The binder covered a surface of β-strands and adjoining loops on a TIGR03067 domain-containing protein from a Gemmatimonadota bacterium. All structures and binding effects described here were computed, not measured.

Target sequence: MPARAPVLAASLLTASLLSCAGRANPLLGEWVSVGSEDTRMTYIFEDGGRARWILELSEGPDTFEVAYEARYGSAPIELDVGPWRSGPLAGQTLYGIVQMQGPDRFRVDFEPANPDGDGSERPATFSEQAVTFVRRVN

Starting 69-residue minibinder: SRRKEILRLLLEYVAEKAKKQFPELSDEEIDEKFEEYMEAAGKTPIEDSVLDFYADVARLAAEKAEENA

The two are predicted to dock like this:
């Protein structure tokens, strides 16, 4: 039950546990790119805006910690992945859109609308660069 | 462009990893594949390009190892 507070005219923005915190975080969990059997890319999205990005190379995985933020109120969902804390993408942020295709499948596109821009532009629509991820069953 | 820069950072990373992982291949053989994937970048998602590059290099290394066995 949300507390009714004198600050509330503003607290409608903070309304109770009605934020997405108590509901599903649709991206929470482990997801593997659809593609080659020999190499794969994995995202693990955790609570608190923490994620891991894993390059599953044939000789072993490389794991990188990265921040993320998902804004589910948009259609398509807005997804920011970054900044990476280490590795080849350290300090970079990718700005993307996501469409859930059921609870265990999504596609994502991070290709900026202006490829010559500063990299902060989010695609408006899905392109041929979109990648499909499926939830890893374990 | 930003896209090409991200791709280059990732391909450089996995190319250097491949050079250490696959002694059967010369640096030049791996660099040739790197350039091939950089040139083709506009048609394939960055993530797929990186993974496909590494898989190609691993395949070439396996072929070379088979020749030397």
């Amino acid at each position: 039950m949300p507390a009714r507070a004198p600050v509330l005219a503003a607290s409608l923005l903070t309304a109770s546990l009605l934020s997405c915190a108590g509901r599903a975080n649709p991206l929470l969990g482990e997801w593997v790119s659809v593609g080659s059997e020999d190499t794969r890319m994995t995202y693990i999205f955790e609570d608190g805006g923490r994620a891991r990005w894993i390059l599953e190379l044939s000789e072993g995985p490389d794991t990188f910690e990265v921040a993320y933020e998902a804004r589910y109120g948009s259609a398509p969902i807005e997804l920011d992945v970054g900044p990476w804390r280490s590795g080849p993408l350290a300090g970079q942020t990718l700005y993307g859109i996501v469409q859930m295709q059921g609870p265990d499948r999504f596609r994502v596109d991070f290709e900026p609308a202006n490829p010559d821009g500063d990299g902060s532009e989010r695609p408006a629509t899905f392109s041929e660069q979109a990648v499909t991820f499926v939830r890893r069953v374990n | 462009s930003r896209r090409k820069e991200i791709l280059r950072l990732l391909l450089e990373y996995v190319a250097e990893k491949a050079k250490k992982q696959f002694p059967e291949l010369s640096d030049e053989e791996i660099d040739e594949k790197f350039e091939e994937y950089m040139e083709a970048a506009g048609k394939t998602p960055i993530e797929d390009s990186v993974l496909d590059f590494y898989a190609d290099v691993a395949r070439l290394a396996a072929e070379k190892a088979e020749e030397n066995a």

Mutations were always made in the binder, and each mutant was built from and compared with the incumbent, the best design up to that point.

## Mutant 1

Leu10→Tyr, in helix 1, was paired with the loop mutation Gly42→His. Leu10 had packed against target Trp53, Pro88 and Leu89, and the Gly42 backbone had hydrogen-bonded to target Gln129. Versus the incumbent, this mutant was predicted to be the weaker binder. Both positions kept their partners, leaving the decline unexplained.

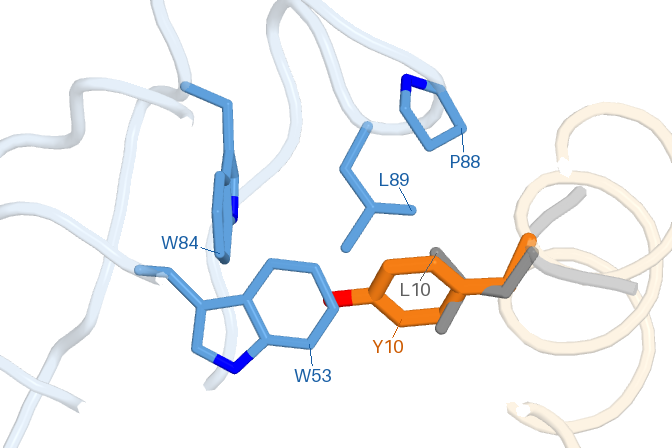
Leu10→Tyr (old side chain gray, new orange) beside target Trp53, Trp84, Pro88 and Leu89 (blue). Here and below, any dashes link polar atoms that lie close in one sampled model; the text goes by what most predictions agree on, which may be fewer bonds.

## Mutant 2

Arg2→Met and Tyr13→Arg both altered helix 1. Arg2 had hydrogen-bonded to target Gln92 and the Thr93 and Gly119 backbones; Tyr13 had touched target Phe64 and Pro88 and hydrogen-bonded to Asp62. Expected binding was far weaker. No reliable bound arrangement emerged, perhaps because methionine cannot replace arginine's hydrogen bonds, or arginine the aromatic packing.

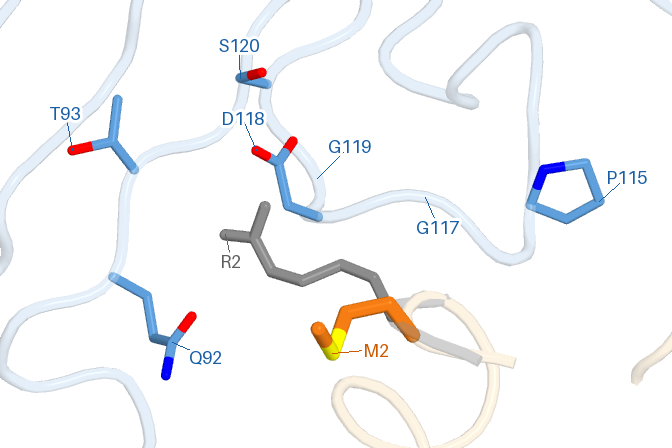
Arg2→Met, overlaid on the earlier pose, near target Gln92, Thr93 and Gly119.

## Mutant 3

Leu10→Phe placed a ring where leucine had met target Trp53, Pro88 and Leu89. The modelled complex weakened greatly. Phe10 lost Trp53, and binder Ile6 lost target Gln92, suggesting that the ring fitted this hydrophobic patch poorly. Why tyrosine had been less damaging was unclear.

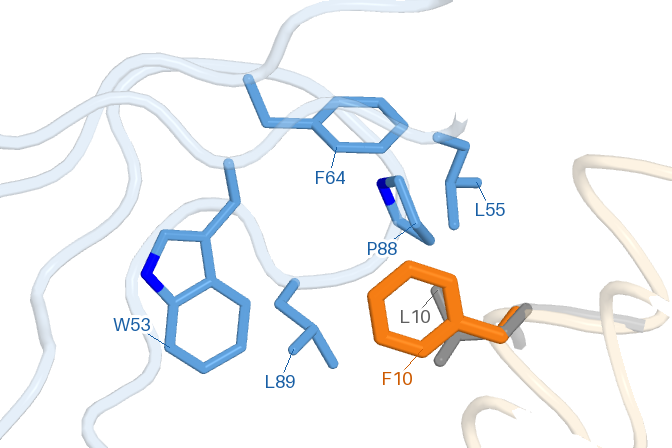
Leu10→Phe with target Trp53, Pro88 and Leu89.

## Mutant 4

Leu51→Arg and Tyr54→Lys added positive charges to helix 3. Leu51 had rested on target Thr39, Arg40 and Met41, and Tyr54 on Leu57 and Glu59. This mutant was predicted to bind far more weakly than the incumbent. Arg51 shifted to target Ser36, Asp38 and Thr39, while Lys54 retained only Leu57. Lost nonpolar packing at either position may have been responsible.

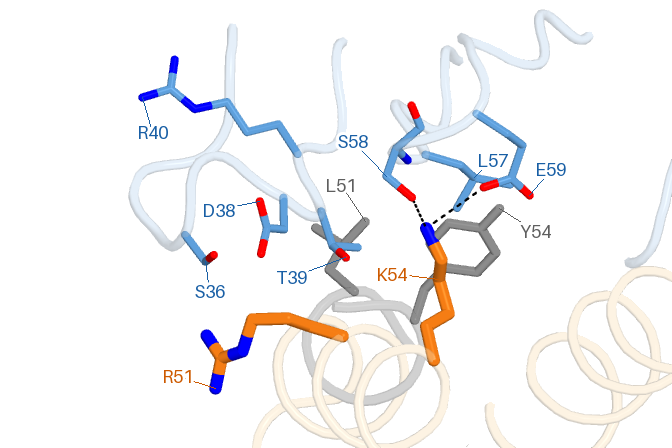
Leu51→Arg and Tyr54→Lys with target Asp38, Thr39, Arg40 and Leu57.

## Mutant 5

Thr44→Pro changed a loop residue that had only grazed target Gln129. Expected binding was on par with the incumbent's, and the mutation was not retained. Proline was equally peripheral, which probably explained the tolerance.

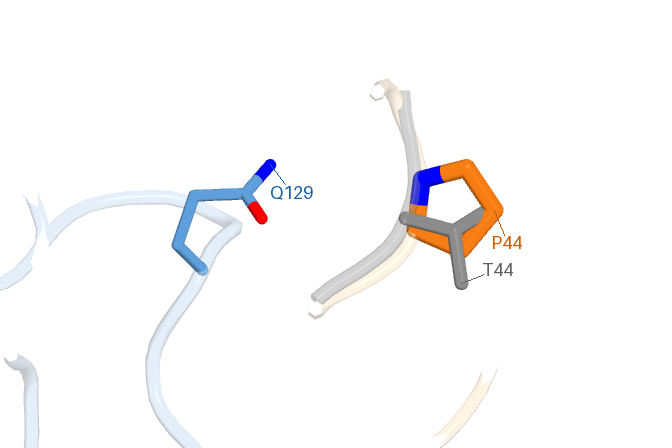
Thr44→Pro beside target Gln129.

## Mutant 6

Leu10→Ile moved the branch point of the side chain facing target Trp53, Pro88 and Leu89. Owing to this mutation, the modelled complex strengthened, and the mutant became the incumbent. Ile10 kept Trp53 and Leu89 but released Pro88, while binder Val50 reached target Met41. A compact, β-branched side chain may have let the helices seat better.

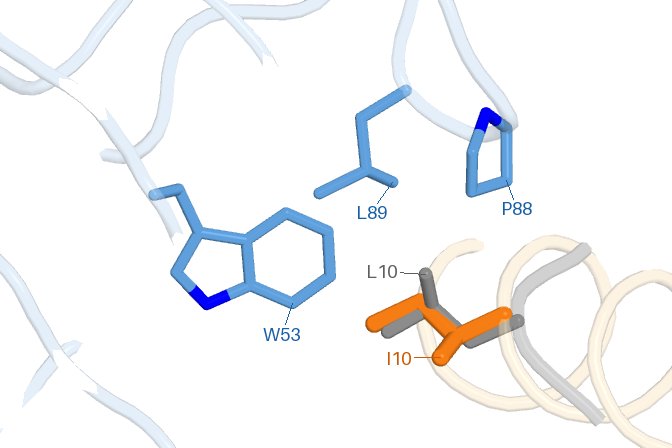
Leu10→Ile with target Trp53, Pro88 and Leu89.

## Mutant 7

Glu47→Tyr and Asp48→Thr removed two acids from helix 3. Glu47 had lain against target Met41 and Val131; Asp48 had no persistent partner. The mutant was the stronger predicted binder, and both mutations were carried forward with Ile10.

Tyr47 packed on target Met41, Tyr43 and Phe133 and hydrogen-bonded to Tyr43, while Thr48 remained unengaged. Binder Arg3 gained a salt bridge to target Asp109 and a hydrogen bond to the Phe110 backbone. A ring plausibly suited the nonpolar patch better than a carboxylate, although neither mutation was tested alone.

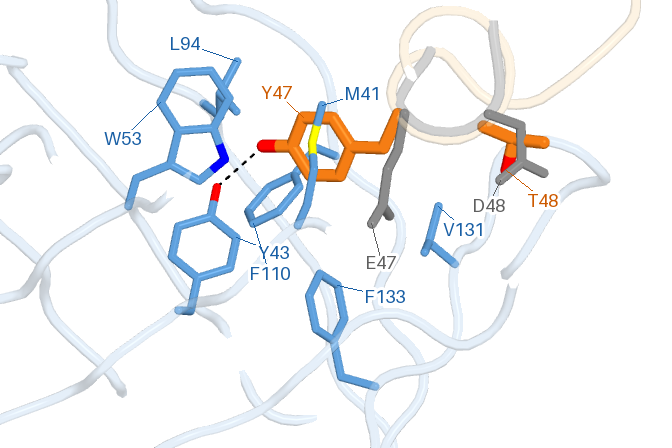
Glu47→Tyr and Asp48→Thr with target Met41, Tyr43, Val131 and Phe133.

## Mutant 8

Tyr54→Gln replaced a ring that, in the new incumbent, packed on target Thr39 and Leu57 and hydrogen-bonded to target Ser58. Binding was expected to be much weaker. Gln54 kept Leu57 and bonded to the Ser58 backbone but lost Thr39. Like lysine earlier, it probably could not replace the ring's broad packing surface.

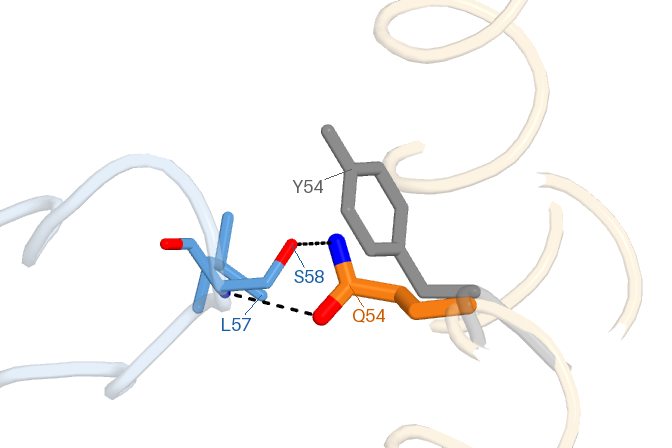
Tyr54→Gln near target Leu57 and Ser58, with the old binder overlaid on the new pose.

## Mutant 9

Arg3→Lys was combined with Tyr54→Gln. Arg3 had formed salt bridges with target Asp109 and Glu111 and bonded to the Phe110 backbone; Tyr54 had engaged target Thr39, Leu57 and Ser58. The modelled complex weakened sharply. Of those polar partners, Lys3 kept only Glu111, while Gln54 met Thr39, Leu57 and the Glu56 backbone. Gln54 alone had been very costly, obscuring lysine's share.

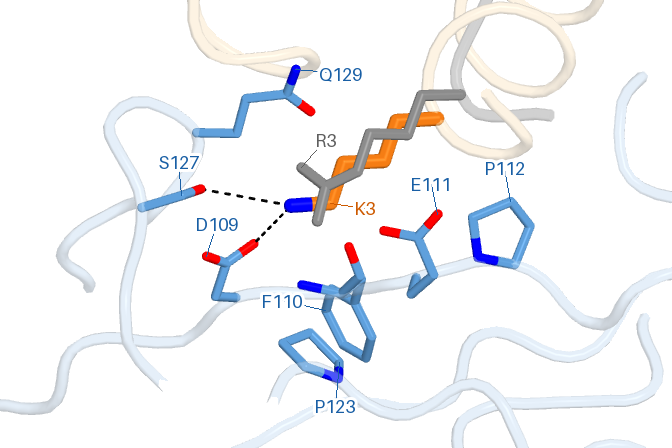
Arg3→Lys with target Asp109, Phe110 and Glu111.

## Mutant 10

Arg3→Lys, at the residue bridging target Asp109 and Glu111, was next paired with Ala58→Ser, at a helix 3 position lacking stable contacts. The mutant was predicted to be the weaker binder. Lys3 bound Glu111 and Gln129 but not Asp109, and binder Ser58 found no lasting partner. A single amine may span two acids less readily than a guanidinium, but its effect was not isolated.

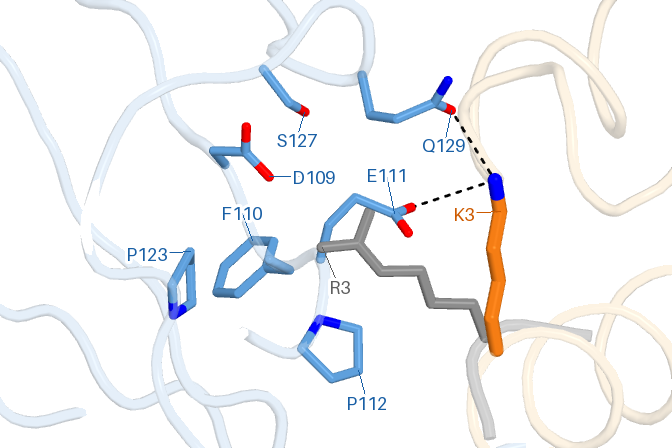
Arg3→Lys with target Asp109, Glu111 and Gln129.

## Mutant 11

Thr44→Ile changed a residue whose backbone now hydrogen-bonded to target Gln129. Expected binding fell far below the incumbent's. Ile44 merely brushed Gln129, and binder Arg3 lost target Asp109. The loop may have shifted; proline had been tolerated here before that backbone bond existed.

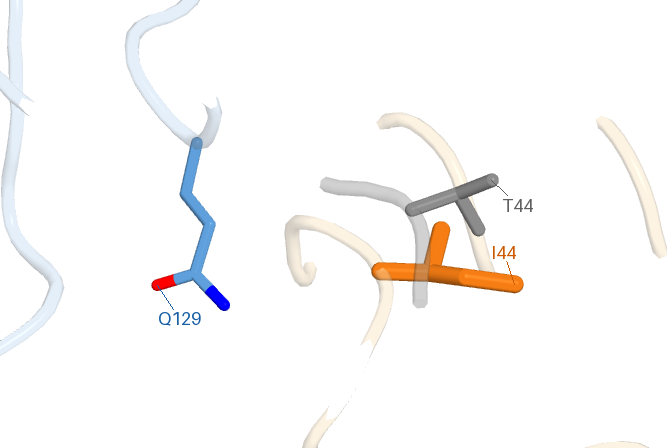
Thr44→Ile beside target Gln129.

## Mutant 12

Ala58→Ser was tested alone, at a position with no consistent target contact. The modelled complex weakened. The new serine scarcely reached the target's own Ser58, yet distant binder Arg3 lost target Asp109 and Phe110. Serine's lower helix propensity was a possible cause, and this mutation could have accounted for mutant 10's decline.

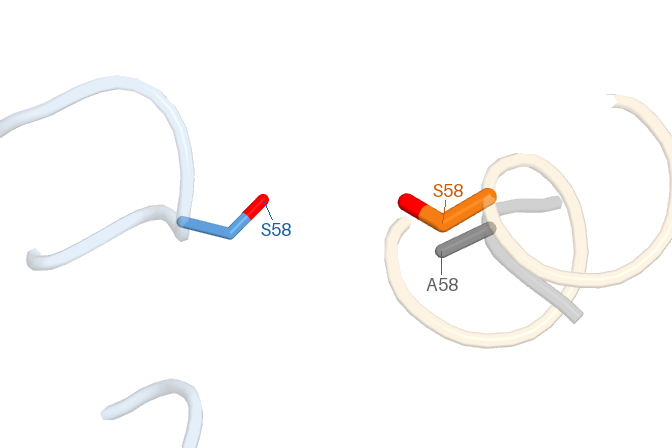
Binder Ala58→Ser near target Ser58.

## Mutant 13

Arg2→Tyr accompanied Leu51→Ala. Arg2 had engaged target Gln92, Pro112 and the Ala113 backbone, and Leu51 had covered Thr39, Arg40 and Met41. The mutant was predicted to bind less well than the incumbent. Tyr2 kept Gln92 but moved to target Thr93, Pro115, Asp118 and Gly119; Ala51 reached only Thr39. Either the shift or the reduced packing could have been responsible.

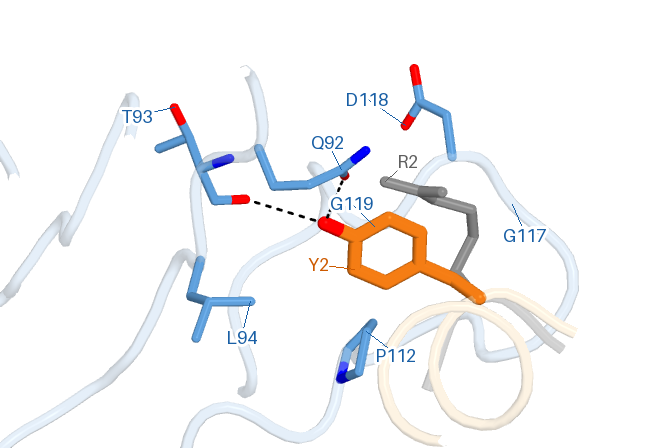
Arg2→Tyr with target Gln92, Thr93, Pro112 and Gly119.

## Mutant 14

Gly42→Asp and Lys43→Ala altered the binder loop, where Gly42 had made a backbone hydrogen bond to target Gln129 and Lys43 had just grazed it. Weaker binding was expected. Asp42 lost the bond, and Ala43 stayed marginal. Added negative charge may have been unwelcome on this acidic target, though the mutations were not separated.

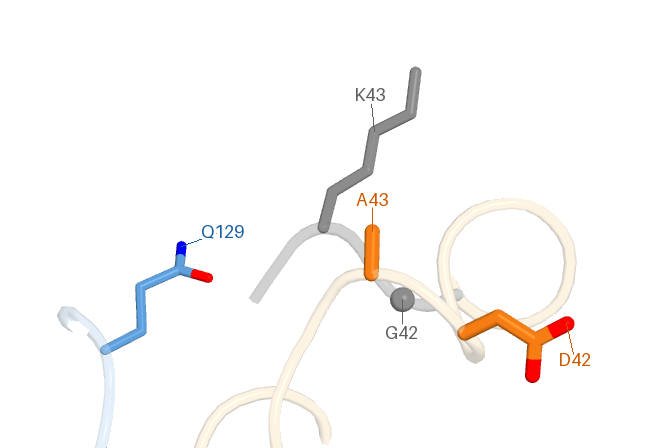
Gly42→Asp and Lys43→Ala near target Gln129.

## Mutant 15

Arg2→Lys was paired with Lys43→Glu. Arg2 had contacted target Gln92, Pro112 and Ala113, whereas Lys43 had hardly touched Gln129. The modelled complex weakened. Lys2 turned to the target Thr93 backbone and a salt bridge with Glu121, and Glu43 remained peripheral. Binder Arg3 again lost target Asp109, but neither mutation could be singled out.

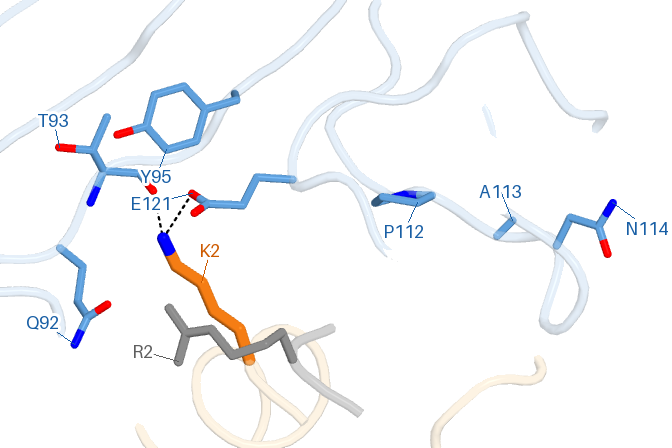
Arg2→Lys with target Gln92, Thr93, Pro112 and Glu121.

## Mutant 16

Ile10→Leu restored the original residue where isoleucine had packed on target Trp53 and Leu89. The revertant was the weaker predicted binder. Leu10 regained target Pro88, but binder Arg2 lost Pro112 and Ala113, and Arg3 lost Asp109. Side-chain shape here apparently influenced how the start of helix 1 sat.

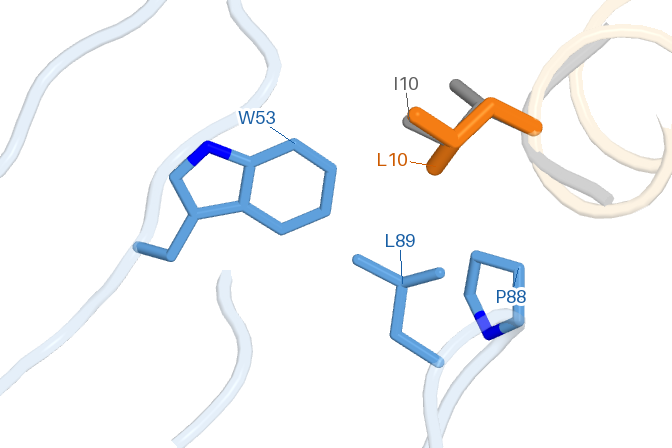
Ile10→Leu with target Trp53, Pro88 and Leu89.

## Final design and target preferences

Mutant 7, carrying Leu10→Ile, Glu47→Tyr and Asp48→Thr, was the best overall. It was predicted to bind far better than the starting design, through a confidently modelled interface.

Final sequence: SRRKEILRLILEYVAEKAKKQFPELSDEEIDEKFEEYMEAAGKTPIYTSVLDFYADVARLAAEKAEENA

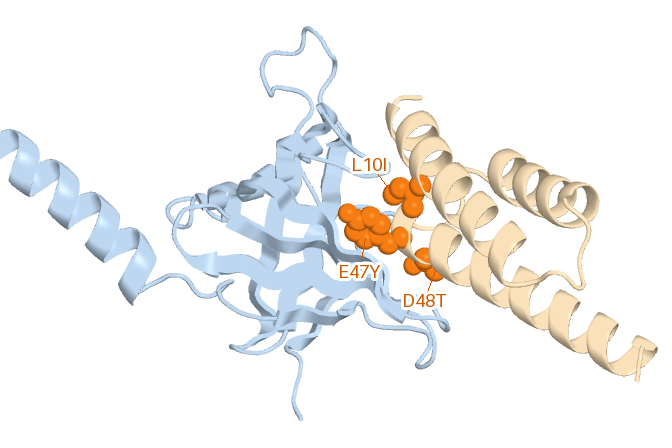
The final complex, with the target pale blue, the binder pale orange and the mutated side chains as orange spheres.

On helix 1, the predictions favored isoleucine over leucine or aromatics at position 10, against target Trp53 and Leu89. The best design also kept Arg2 by target Gln92 and Ala113, Arg3 across Asp109 and Glu111, and Tyr13 on Asp62 and Phe64, although these were only mutated in pairs. Binder Ile6 and Leu9, on target Leu89, and Lys17, salt-bridged to Asp62, went untested.

On helix 3, the predictions favored large, mostly nonpolar side chains: Tyr47 (introduced with Thr48) against target Met41, Tyr43 and Phe133, Leu51 over Thr39 to Met41, and most clearly Tyr54 on Thr39 and Leu57. They disfavored flexible polar residues at binder position 54, serine at 58, and loop changes that broke the backbone hydrogen bonds from Gly42 or Thr44 to target Gln129.